# Designing a nanobody against the GlcA/glcB antiterminator PRD domain

The target is the PRD domain of the GlcA/glcB genes antiterminator from Staphylococcus carnosus.

Target sequence: EVRLTNEIINKSILIMEHDLKYKIDTNSIQYQRFIRHIQFLIRRLQKGEIIQVNDEFGNMLKAHYPLCYNIAVKIIKMMQQHLDVEVYEAELIYLTLHINHFTQQNEKN

Starting nanobody, numbered sequentially along the chain: EVQLVESGGGLVQPGGSLTLSCAASGFDFSDSLVAWYRQAPGKKRELVAGVLDDGKGFYMDSVKGRFTISRDNAKNSVYLQMNSLRAEDTAVYYCAALTLDRDPSEYWGQGTLVTVSS

Here is the predicted structure of the unmutated complex.
């Protein structure tokens, strides 16, 4: 439970650092928001809760922030393996947003 | 509490223009992504346009070139400039925000009616 959540968080950071080629500042507010989001995401998945977001908005994020979107996909696939659940498109959208703000990707795109 | 309040709707003739506003409070607006949706009677709510935290706007094909979305972070507001309006643009327009500092992360306004009619 706590161990599994911490494992997912640690692997998520490794995926992000590898693909972004950027050392994550674990003292930042963006890190704290990301960790909290991951905790809520795991809770929703374990409860079977589904959030609704328009698919066209996801397509816009994928087109304009492909690196962050692809990182979010890798993190979601890792979570699905650890939790043995399916994850819906809306969670990719929110995770992409968190990754984008965390890495200041807006300045490079 | 989180609030999104749309304004600026009304009756307008085809070919006319209208500016919608969305005023936000209760969350970190500057880090949020904001979108306009619309819903015509008997139809599904559909995305119209969105604006990212850096001010970059995105548009559905049906409104591209006619609508412009913008944001003013100092005023916690998002605007939708609608030009060359057509009858098919008639709908209730909703402002929605995807927040990063709250859970649940998605919030909706109550809507503002736009009617395009002769």
């Amino acid at each position: 439970e706590v161990r599994l959540t911490n494992e997912i968080i640690n692997k998520s950071i490794l995926i992000m650092e590898h693909d972004l080629k950027y050392k994550i500042d674990t003292n930042s507010i963006q890190y704290q928001r990301f960790i909290r989001h991951i905790q809520f995401l795991i809770r929703r998945l374990q409860k079977g809760e589904i959030i609704q977001v328009n698919d066209e908005f996801g397509n816009m994020l994928k087109a304009h922030y492909p690196l962050c979107y692809n990182i979010a996909v890798k993190i979601i696939k890792m979570m699905q393996q650890h939790l043995d659940v399916e994850v819906y498109e809306a969670e990719l959208i929110y995770l992409t947003l968190h990754i984008n703000h965390f890495t200041q990707q807006n300045e490079k795109n | 509490e989180v609030q999104l309040v749309e304004s600026g709707g009304g009756l307008v003739q085809p070919g006319g223009s209208l500016t919608l506003s969305c005023a936000a409070s209760g969350f970190d607006f500057s880090d949020s992504l904001v979108a306009w949706y619309r819903q015509a009677p008997g139809k599904k709510r559909e995305l119209v346009a969105g604006v990212l935290d850096d001010g970059k706007g995105f548009y559905m094909d049906s409104v591209k070139g006619r609508f412009t979305i913008s944001r003013d972070n100092a005023k916690n507001s998002v605007y939708l400039q609608m030009n060359s309006l057509r009858a098919e643009d008639t709908a209730v327009y909703y402002c929605a925000a995807l927040t990063l500092d709250r859970d649940p992360s998605e919030y909706w306004g109550q809507g503002t009616l736009v009617t395009v009619s002769s």

All structures and outcomes here are computed, and none of these binders has been made or measured.

## L100S + D103W

What happens when the binder's CDR3 takes L100S + D103W?

The pair is predicted to be slightly damaging, so the starting design remains the baseline. In that design, Leu100 rests against the target's Leu97, His98 and His101, while Asp103 touches target Phe40 and forms a salt bridge with target Arg44. Serine gives up nonpolar surface, and tryptophan replaces a negative charge with a bulky ring. Either could matter, but the variant cannot be placed reliably on the target, so its contacts are unknown.

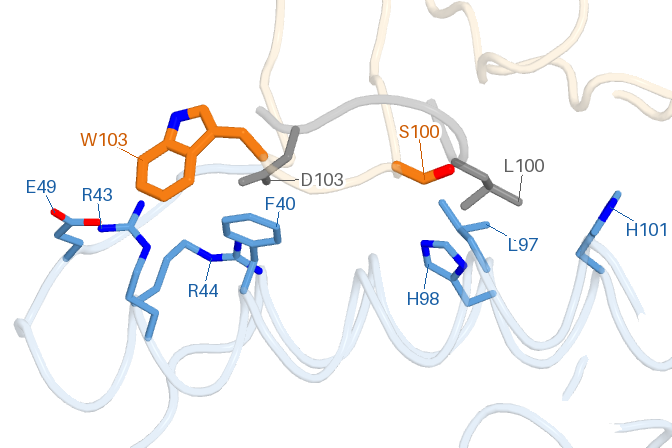
L100S + D103W, with old side chains in gray, new ones in orange and target residues, including Phe40, Arg44, Leu97 and His98, in blue. The close-ups each come from a single predicted structure, whose polar contacts are dashed; the text follows the consensus of the predictions, so the two can differ.

## D103V + E106L

How does the binder fare when D103V + E106L makes two CDR3 acids nonpolar?

These changes are predicted to be tolerated, with no real gain, and are not kept. Val103 loses the aspartate's contacts with target Phe40 and Arg44. Glu106 only grazed the target, and Leu106 finds no lasting partner. The binder also shifts, gaining CDR2 contacts with target Leu61 and Tyr65 while losing others, including Asp28's salt bridge to target Arg33. The gains may offset the losses.

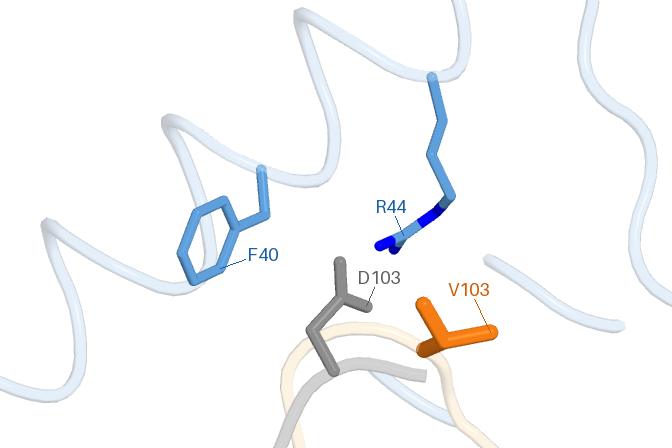
D103V beside target Phe40 and Arg44.

## F58L + D101S

What comes of F58L + D101S, in CDR2 and CDR3 respectively?

This round is predicted to be strongly advantageous and sets a new baseline. Leu58 meets target Met60 and His64, as the phenylalanine did. Ser101 gives up the aspartate's backbone hydrogen bond to target Arg36 and only brushes target His37. Nearby, binder Arg102 now lies against target Arg36 and Phe40, and binder Pro104 against target Tyr94, although some packing elsewhere is lost. The small, neutral serine may let CDR3 settle differently, but neither change can be credited alone.

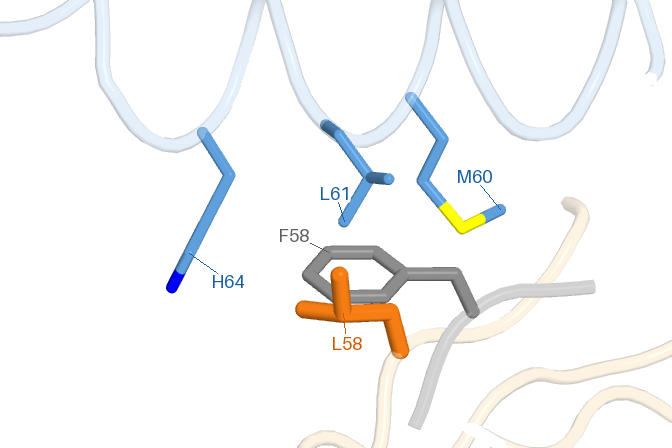
F58L beside target Met60, Leu61 and His64.

## K56G + P104I

How does the baseline respond to K56G + P104I?

The combination is predicted to be severely damaging and is dropped. Beforehand, Lys56 in CDR2 leans on target His64, and Pro104 in CDR3 sits against target Ile51 and Tyr94. No dependable bound arrangement emerges afterward. Adding a glycine and removing a proline both give the backbone more freedom, so looser loops are one possible cause.

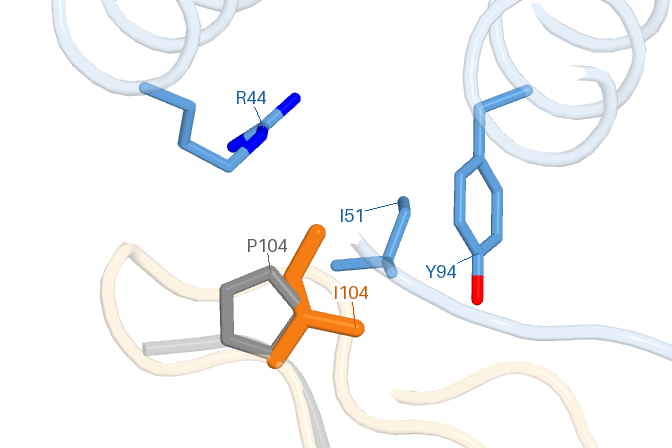
P104I near target Arg44, Ile51 and Tyr94, with the old binder laid onto the new pose.

## P104I

What does P104I do by itself?

It is predicted to be damaging, and proline stays. Ile104 still touches target Ile51 and Tyr94 and also reaches Arg44. CDR2 gains some packing, but binder Leu33 loses target Leu61 and Leu97. Proline's ring may hold CDR3 in a shape that suits the wider interface. The setback is smaller than in the previous round, which suggests that K56G added harm there.

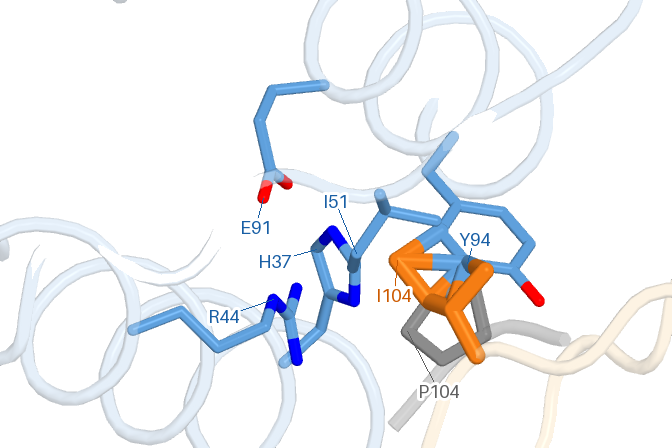
P104I among target His37, Arg44, Ile51, Glu91 and Tyr94.

## L100F + D103V

What is the effect of L100F + D103V in CDR3?

Together they are predicted to be damaging, and the baseline holds. Phe100 keeps the leucine's contact with target Leu97 and extends to His98, whereas Val103 loses the salt bridge to target Arg44 and makes no stable contact in its place. Elsewhere, binder Asp53 gains a hydrogen bond to target Gln104, and binder Leu33 leaves target Leu61. The lost charge pair could outweigh the added packing, though this round cannot separate the two changes.

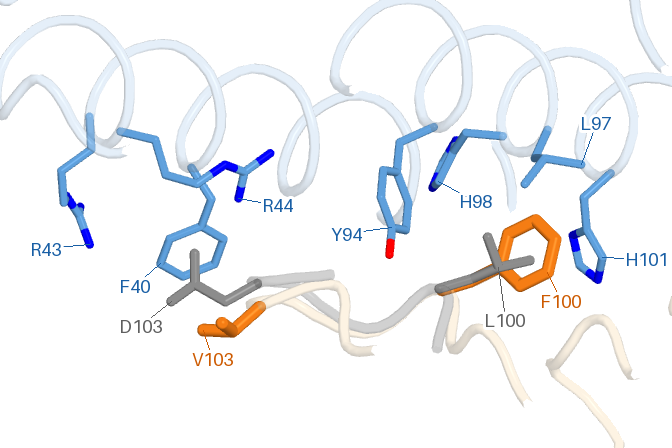
L100F + D103V with target Phe40, Arg44, Tyr94, Leu97 and His98.

## R102V

Does R102V, which puts a short nonpolar side chain in CDR3, make a difference?

The change is predicted to be tolerated, leaving the design about level, and is not adopted. Like arginine, Val102 lies against target Arg36 and Phe40, and its backbone adds a hydrogen bond to target Arg44. This position seems to work through nonpolar packing, with little need for a positive charge.

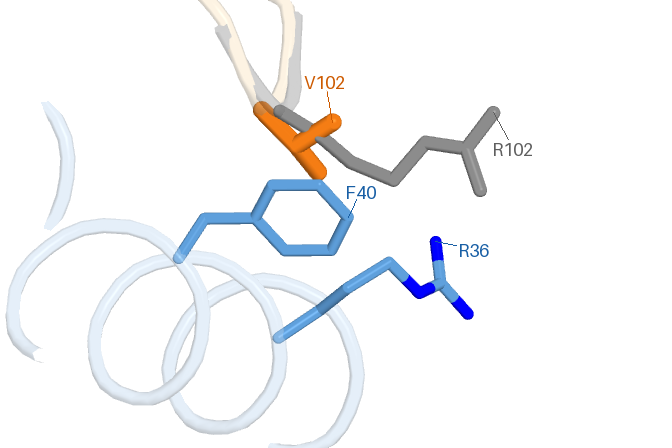
R102V next to target Arg36 and Phe40.

## Y59M

What follows from Y59M at the end of CDR2?

Methionine is predicted to be damaging here, so tyrosine is retained. Tyr59 only skims target Met60, and Met59 has no persistent contact. Around it, binder Leu47 loses target Met60 while binder Leu52 gains target Phe57 and Leu61. The direct contacts do not explain the result; the tyrosine may support the binder's own structure.

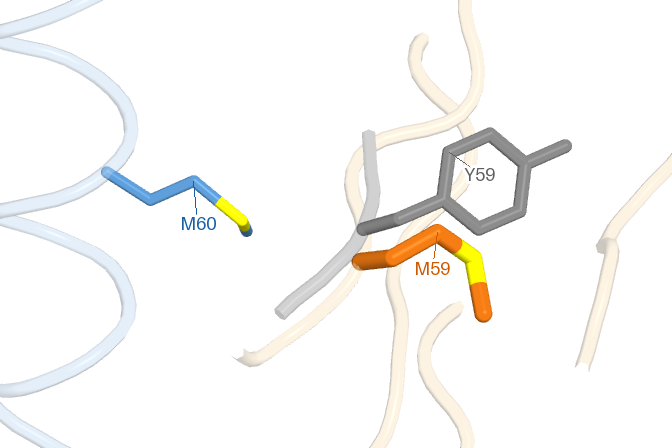
Y59M near target Met60.

## S105A

How does removing a CDR3 hydroxyl through S105A play out?

It is predicted to be tolerated, with no clear effect, and the baseline keeps serine. Both side chains make only glancing contact with target Tyr94. Some contacts elsewhere rearrange, but the hydroxyl itself appears to contribute little.

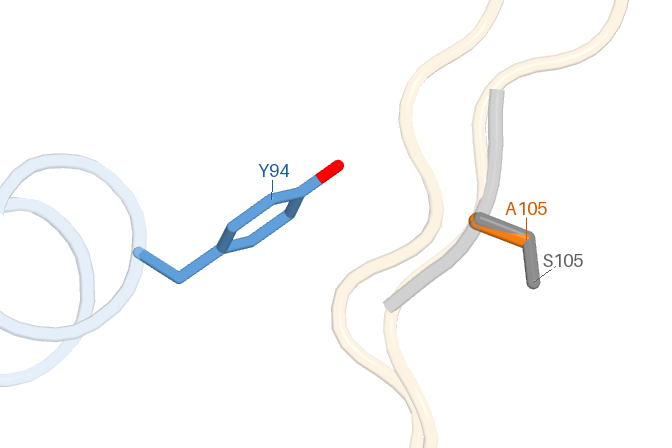
S105A near target Tyr94.

## P104Y

What if P104Y puts an aromatic ring in place of the CDR3 proline?

The change is predicted to be damaging and is set aside. Tyr104 keeps the contacts with target Ile51 and Tyr94, adds His37 and Arg44, and hydrogen bonds to target His37 and His98. Binder Lys56 also gains a salt bridge to target Glu107. However, binder Leu100 loses target Leu97, and binder Leu33 loses target Leu61. As with isoleucine, extra local contacts may not repay the loss of proline's backbone constraint.

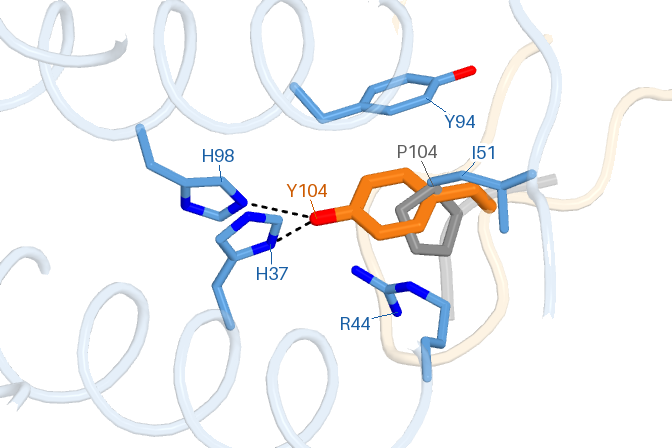
P104Y among target His37, Arg44, Ile51, Tyr94 and His98.

## L33I + S105Q

Where does L33I + S105Q, spanning CDR1 and CDR3, leave the design?

The pair is predicted to be advantageous, and both changes enter the baseline. Leu33 touched target Phe57, Leu61 and Leu97, while Ile33 touches only Phe57. Gln105 loses even the serine's faint contact with target Tyr94. These sparser contacts do not account for the gain. Isoleucine's branching near the backbone might suit the local fold, but neither change is tested alone.

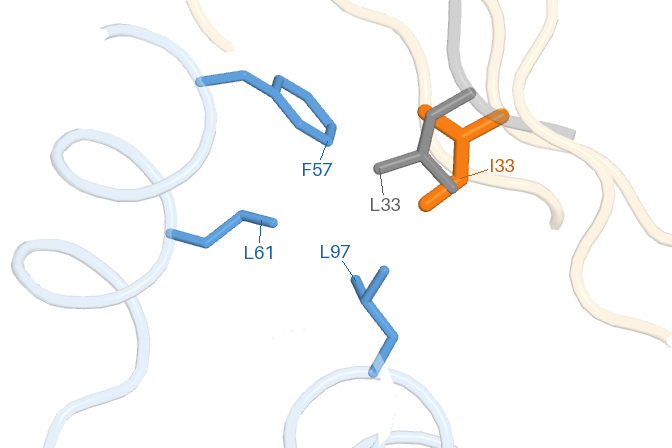
L33I beside target Phe57, Leu61 and Leu97.

## L100F + D103V on the Ile33, Gln105 baseline

How does L100F + D103V behave on this updated baseline?

It is predicted to be damaging, though with some doubt, and is not kept. Leu100 touched target Leu97 and made a backbone hydrogen bond to His98, whereas Phe100 spreads over target Tyr94, Leu97, His98 and His101. Asp103 paired with target Arg43 and Arg44, but Val103 merely brushes target Arg44 and Ile51. Broader packing again comes with lost charge pairing, and the trade is probably unfavorable.

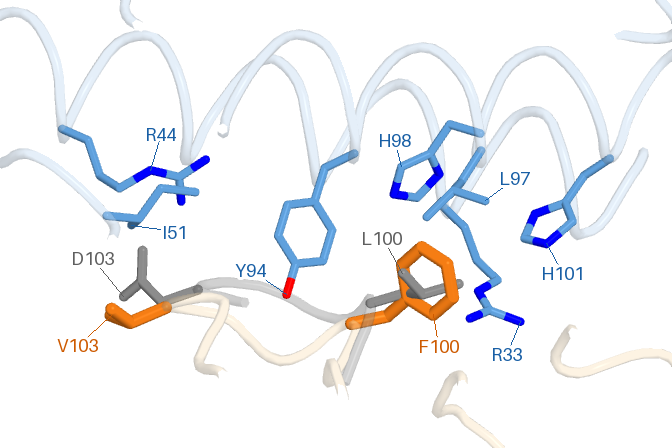
L100F + D103V with target Arg44, Ile51, Tyr94, Leu97, His98 and His101.

## K56G + L58S

What happens when K56G + L58S shortens two CDR2 side chains?

This round is predicted to be heavily damaging, and the baseline stands. Lys56 was only lightly touching target Tyr65, while Leu58 lay against target Met60 and His64. The variant has no trustworthy placement on the target. Serine is probably too small and polar to cover a patch that accepts leucine or phenylalanine, and glycine may loosen the loop, as suspected with K56G earlier.

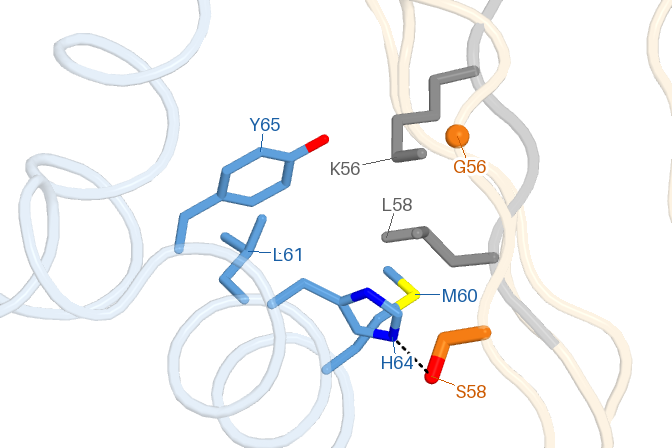
K56G + L58S near target Met60, Leu61, His64 and Tyr65.

## D54Y + R102I

What results from D54Y + R102I, which removes a charge from both CDR2 and CDR3?

The changes are predicted to be tolerated, with no net benefit, and are not carried forward. Tyr54 trades the aspartate's hydrogen bond to target Gln104 for one to Asn100, and lies along target Asn100, His101 and Gln104. Ile102 preserves the packing against target Arg36 and Phe40 and the backbone hydrogen bond to Arg44, while removing a positive charge near Arg36. That fits the earlier result with valine.

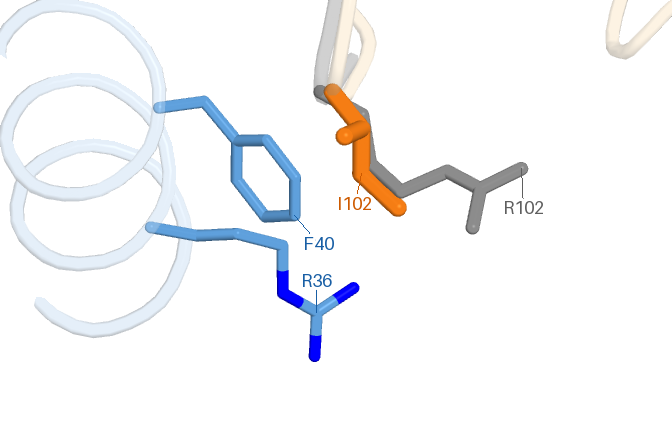
R102I next to target Arg36 and Phe40.

## P104I on the Ile33, Gln105 baseline

How does P104I fare with Ile33 and Gln105 in place?

Once more it is predicted to be damaging, and proline remains. Ile104 keeps target His37 and Tyr94 but exchanges Ile51 for Arg44, and binder Arg102 comes away from target Arg36 and Phe40. This disturbance of a nearby residue supports the idea that proline organizes the loop.

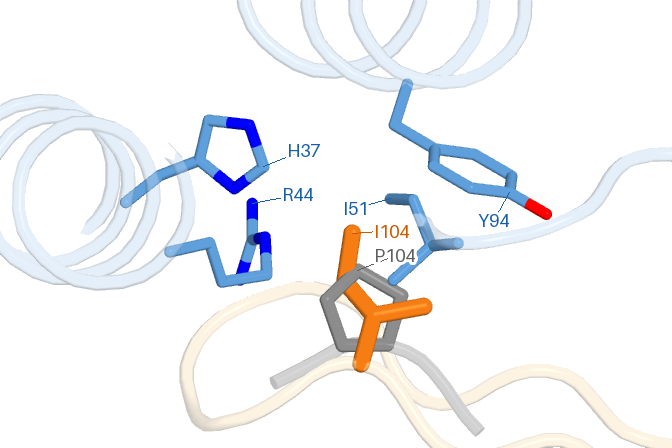
P104I among target His37, Arg44, Ile51 and Tyr94.

## V34L

Does V34L in CDR1 alter the prediction?

Leucine is predicted to be tolerated, performing much like valine, and the baseline is unchanged. Neither side chain keeps contact with the target. The binder seems able to absorb the extra carbon with only small adjustments at the interface.

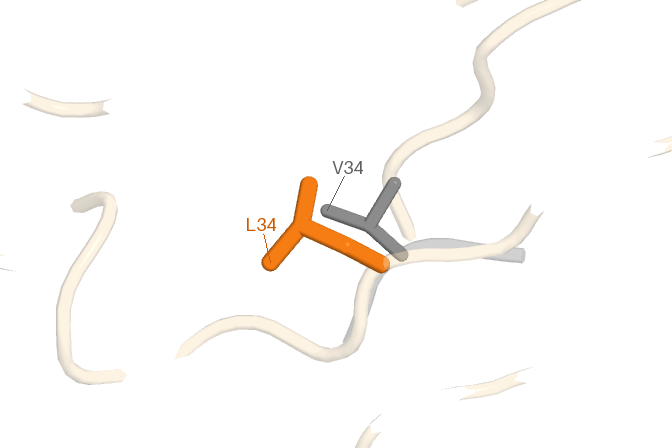
V34L, with no target residue close enough to be drawn.

## L100F

What does L100F do on its own in CDR3?

Alone, it is predicted to be advantageous and joins the baseline. Where leucine packed only against target Leu97, the ring covers Tyr94, Leu97, His98 and His101 on a target helix. The backbone hydrogen bond to target His98 remains, and another forms to target His37. A broad aromatic face plausibly suits this ring-rich surface. Since the same baseline probably fared worse with L100F + D103V, losing Asp103 was the likely liability in that pair.

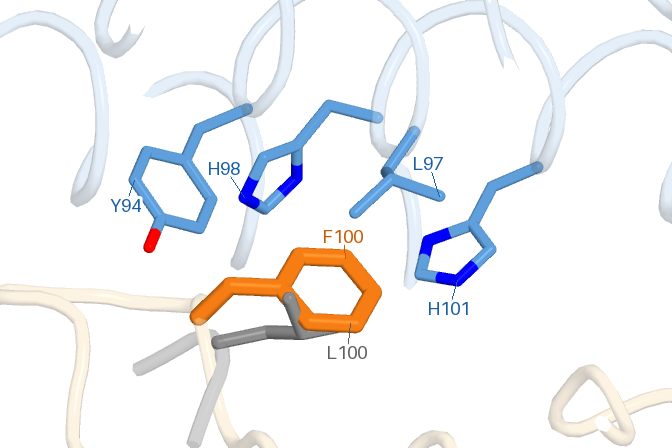
L100F against target Tyr94, Leu97, His98 and His101.

## D54T

How does the design respond to D54T in CDR2?

Threonine is predicted to be advantageous, and the change is kept. Asp54 both touched target Gln104 and hydrogen bonded to it, while Thr54 retains only the packing. Binder Met60 also gains contact with target Glu56. The contacts give no clear explanation, although a small neutral residue may cost less to shield from water than a charged one.

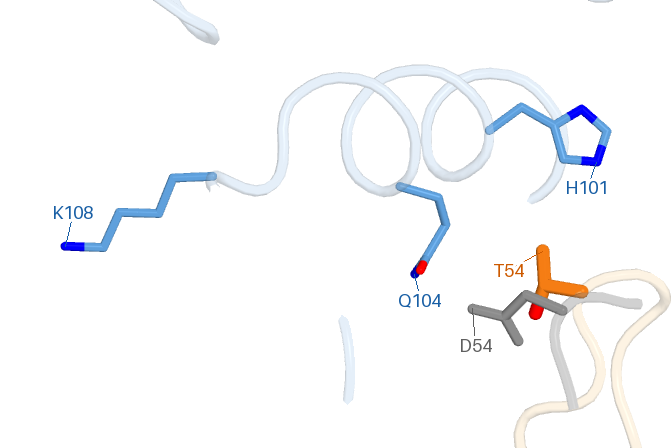
D54T near target His101, Gln104 and Lys108.

## F58L + D101S + L33I + S105Q + L100F + D54T

The best design overall carries these six changes. It is predicted to be far better than the starting nanobody, and its interface is modelled with confidence.

Final sequence: EVQLVESGGGLVQPGGSLTLSCAASGFDFSDSIVAWYRQAPGKKRELVAGVLDTGKGLYMDSVKGRFTISRDNAKNSVYLQMNSLRAEDTAVYYCAALTFSRDPQEYWGQGTLVTVSS

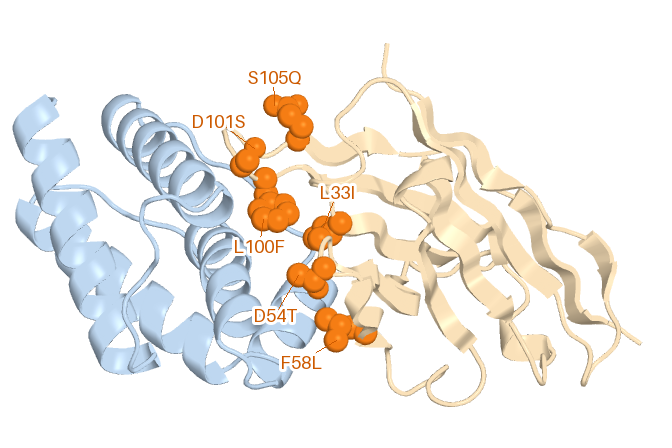
The whole final complex, with the target in pale blue, the binder in pale orange and side chains that differ from the start as orange spheres.

## What does this target want from a binder?

The predictions favor a CDR3 with an aromatic residue at 100, covering target Tyr94, Leu97, His98 and His101, and proline at 104, against target Ile51 and Tyr94. Aspartate at 103, paired with target Arg44, is preferred alongside Phe100, although its loss was tolerated in an early, shifted pose. Position 102 accepts arginine, valine or isoleucine against target Arg36 and Phe40.

Outside CDR3, they favor nonpolar side chains at 33, facing target Phe57, and at 58, facing target Met60 and His64, with threonine at 54 beside target Gln104. Ile33, Leu58, Ser101 and Gln105 arrived in pairs, so their individual worth is unresolved. The modelled interface also uses binder residues that were never varied: Asp31 pairs with target Arg33, Asp53 hydrogen bonds to target His101, Leu52 meets target Tyr65, and framework Leu47 covers target Glu56, Phe57 and Met60.

The predictions argue against replacing the binder's Pro104 with isoleucine or tyrosine, putting methionine at 59, or using glycine at 56, at least in the combinations tried. Extra contacts alone are a poor guide, as the shape of the loops appears to matter too.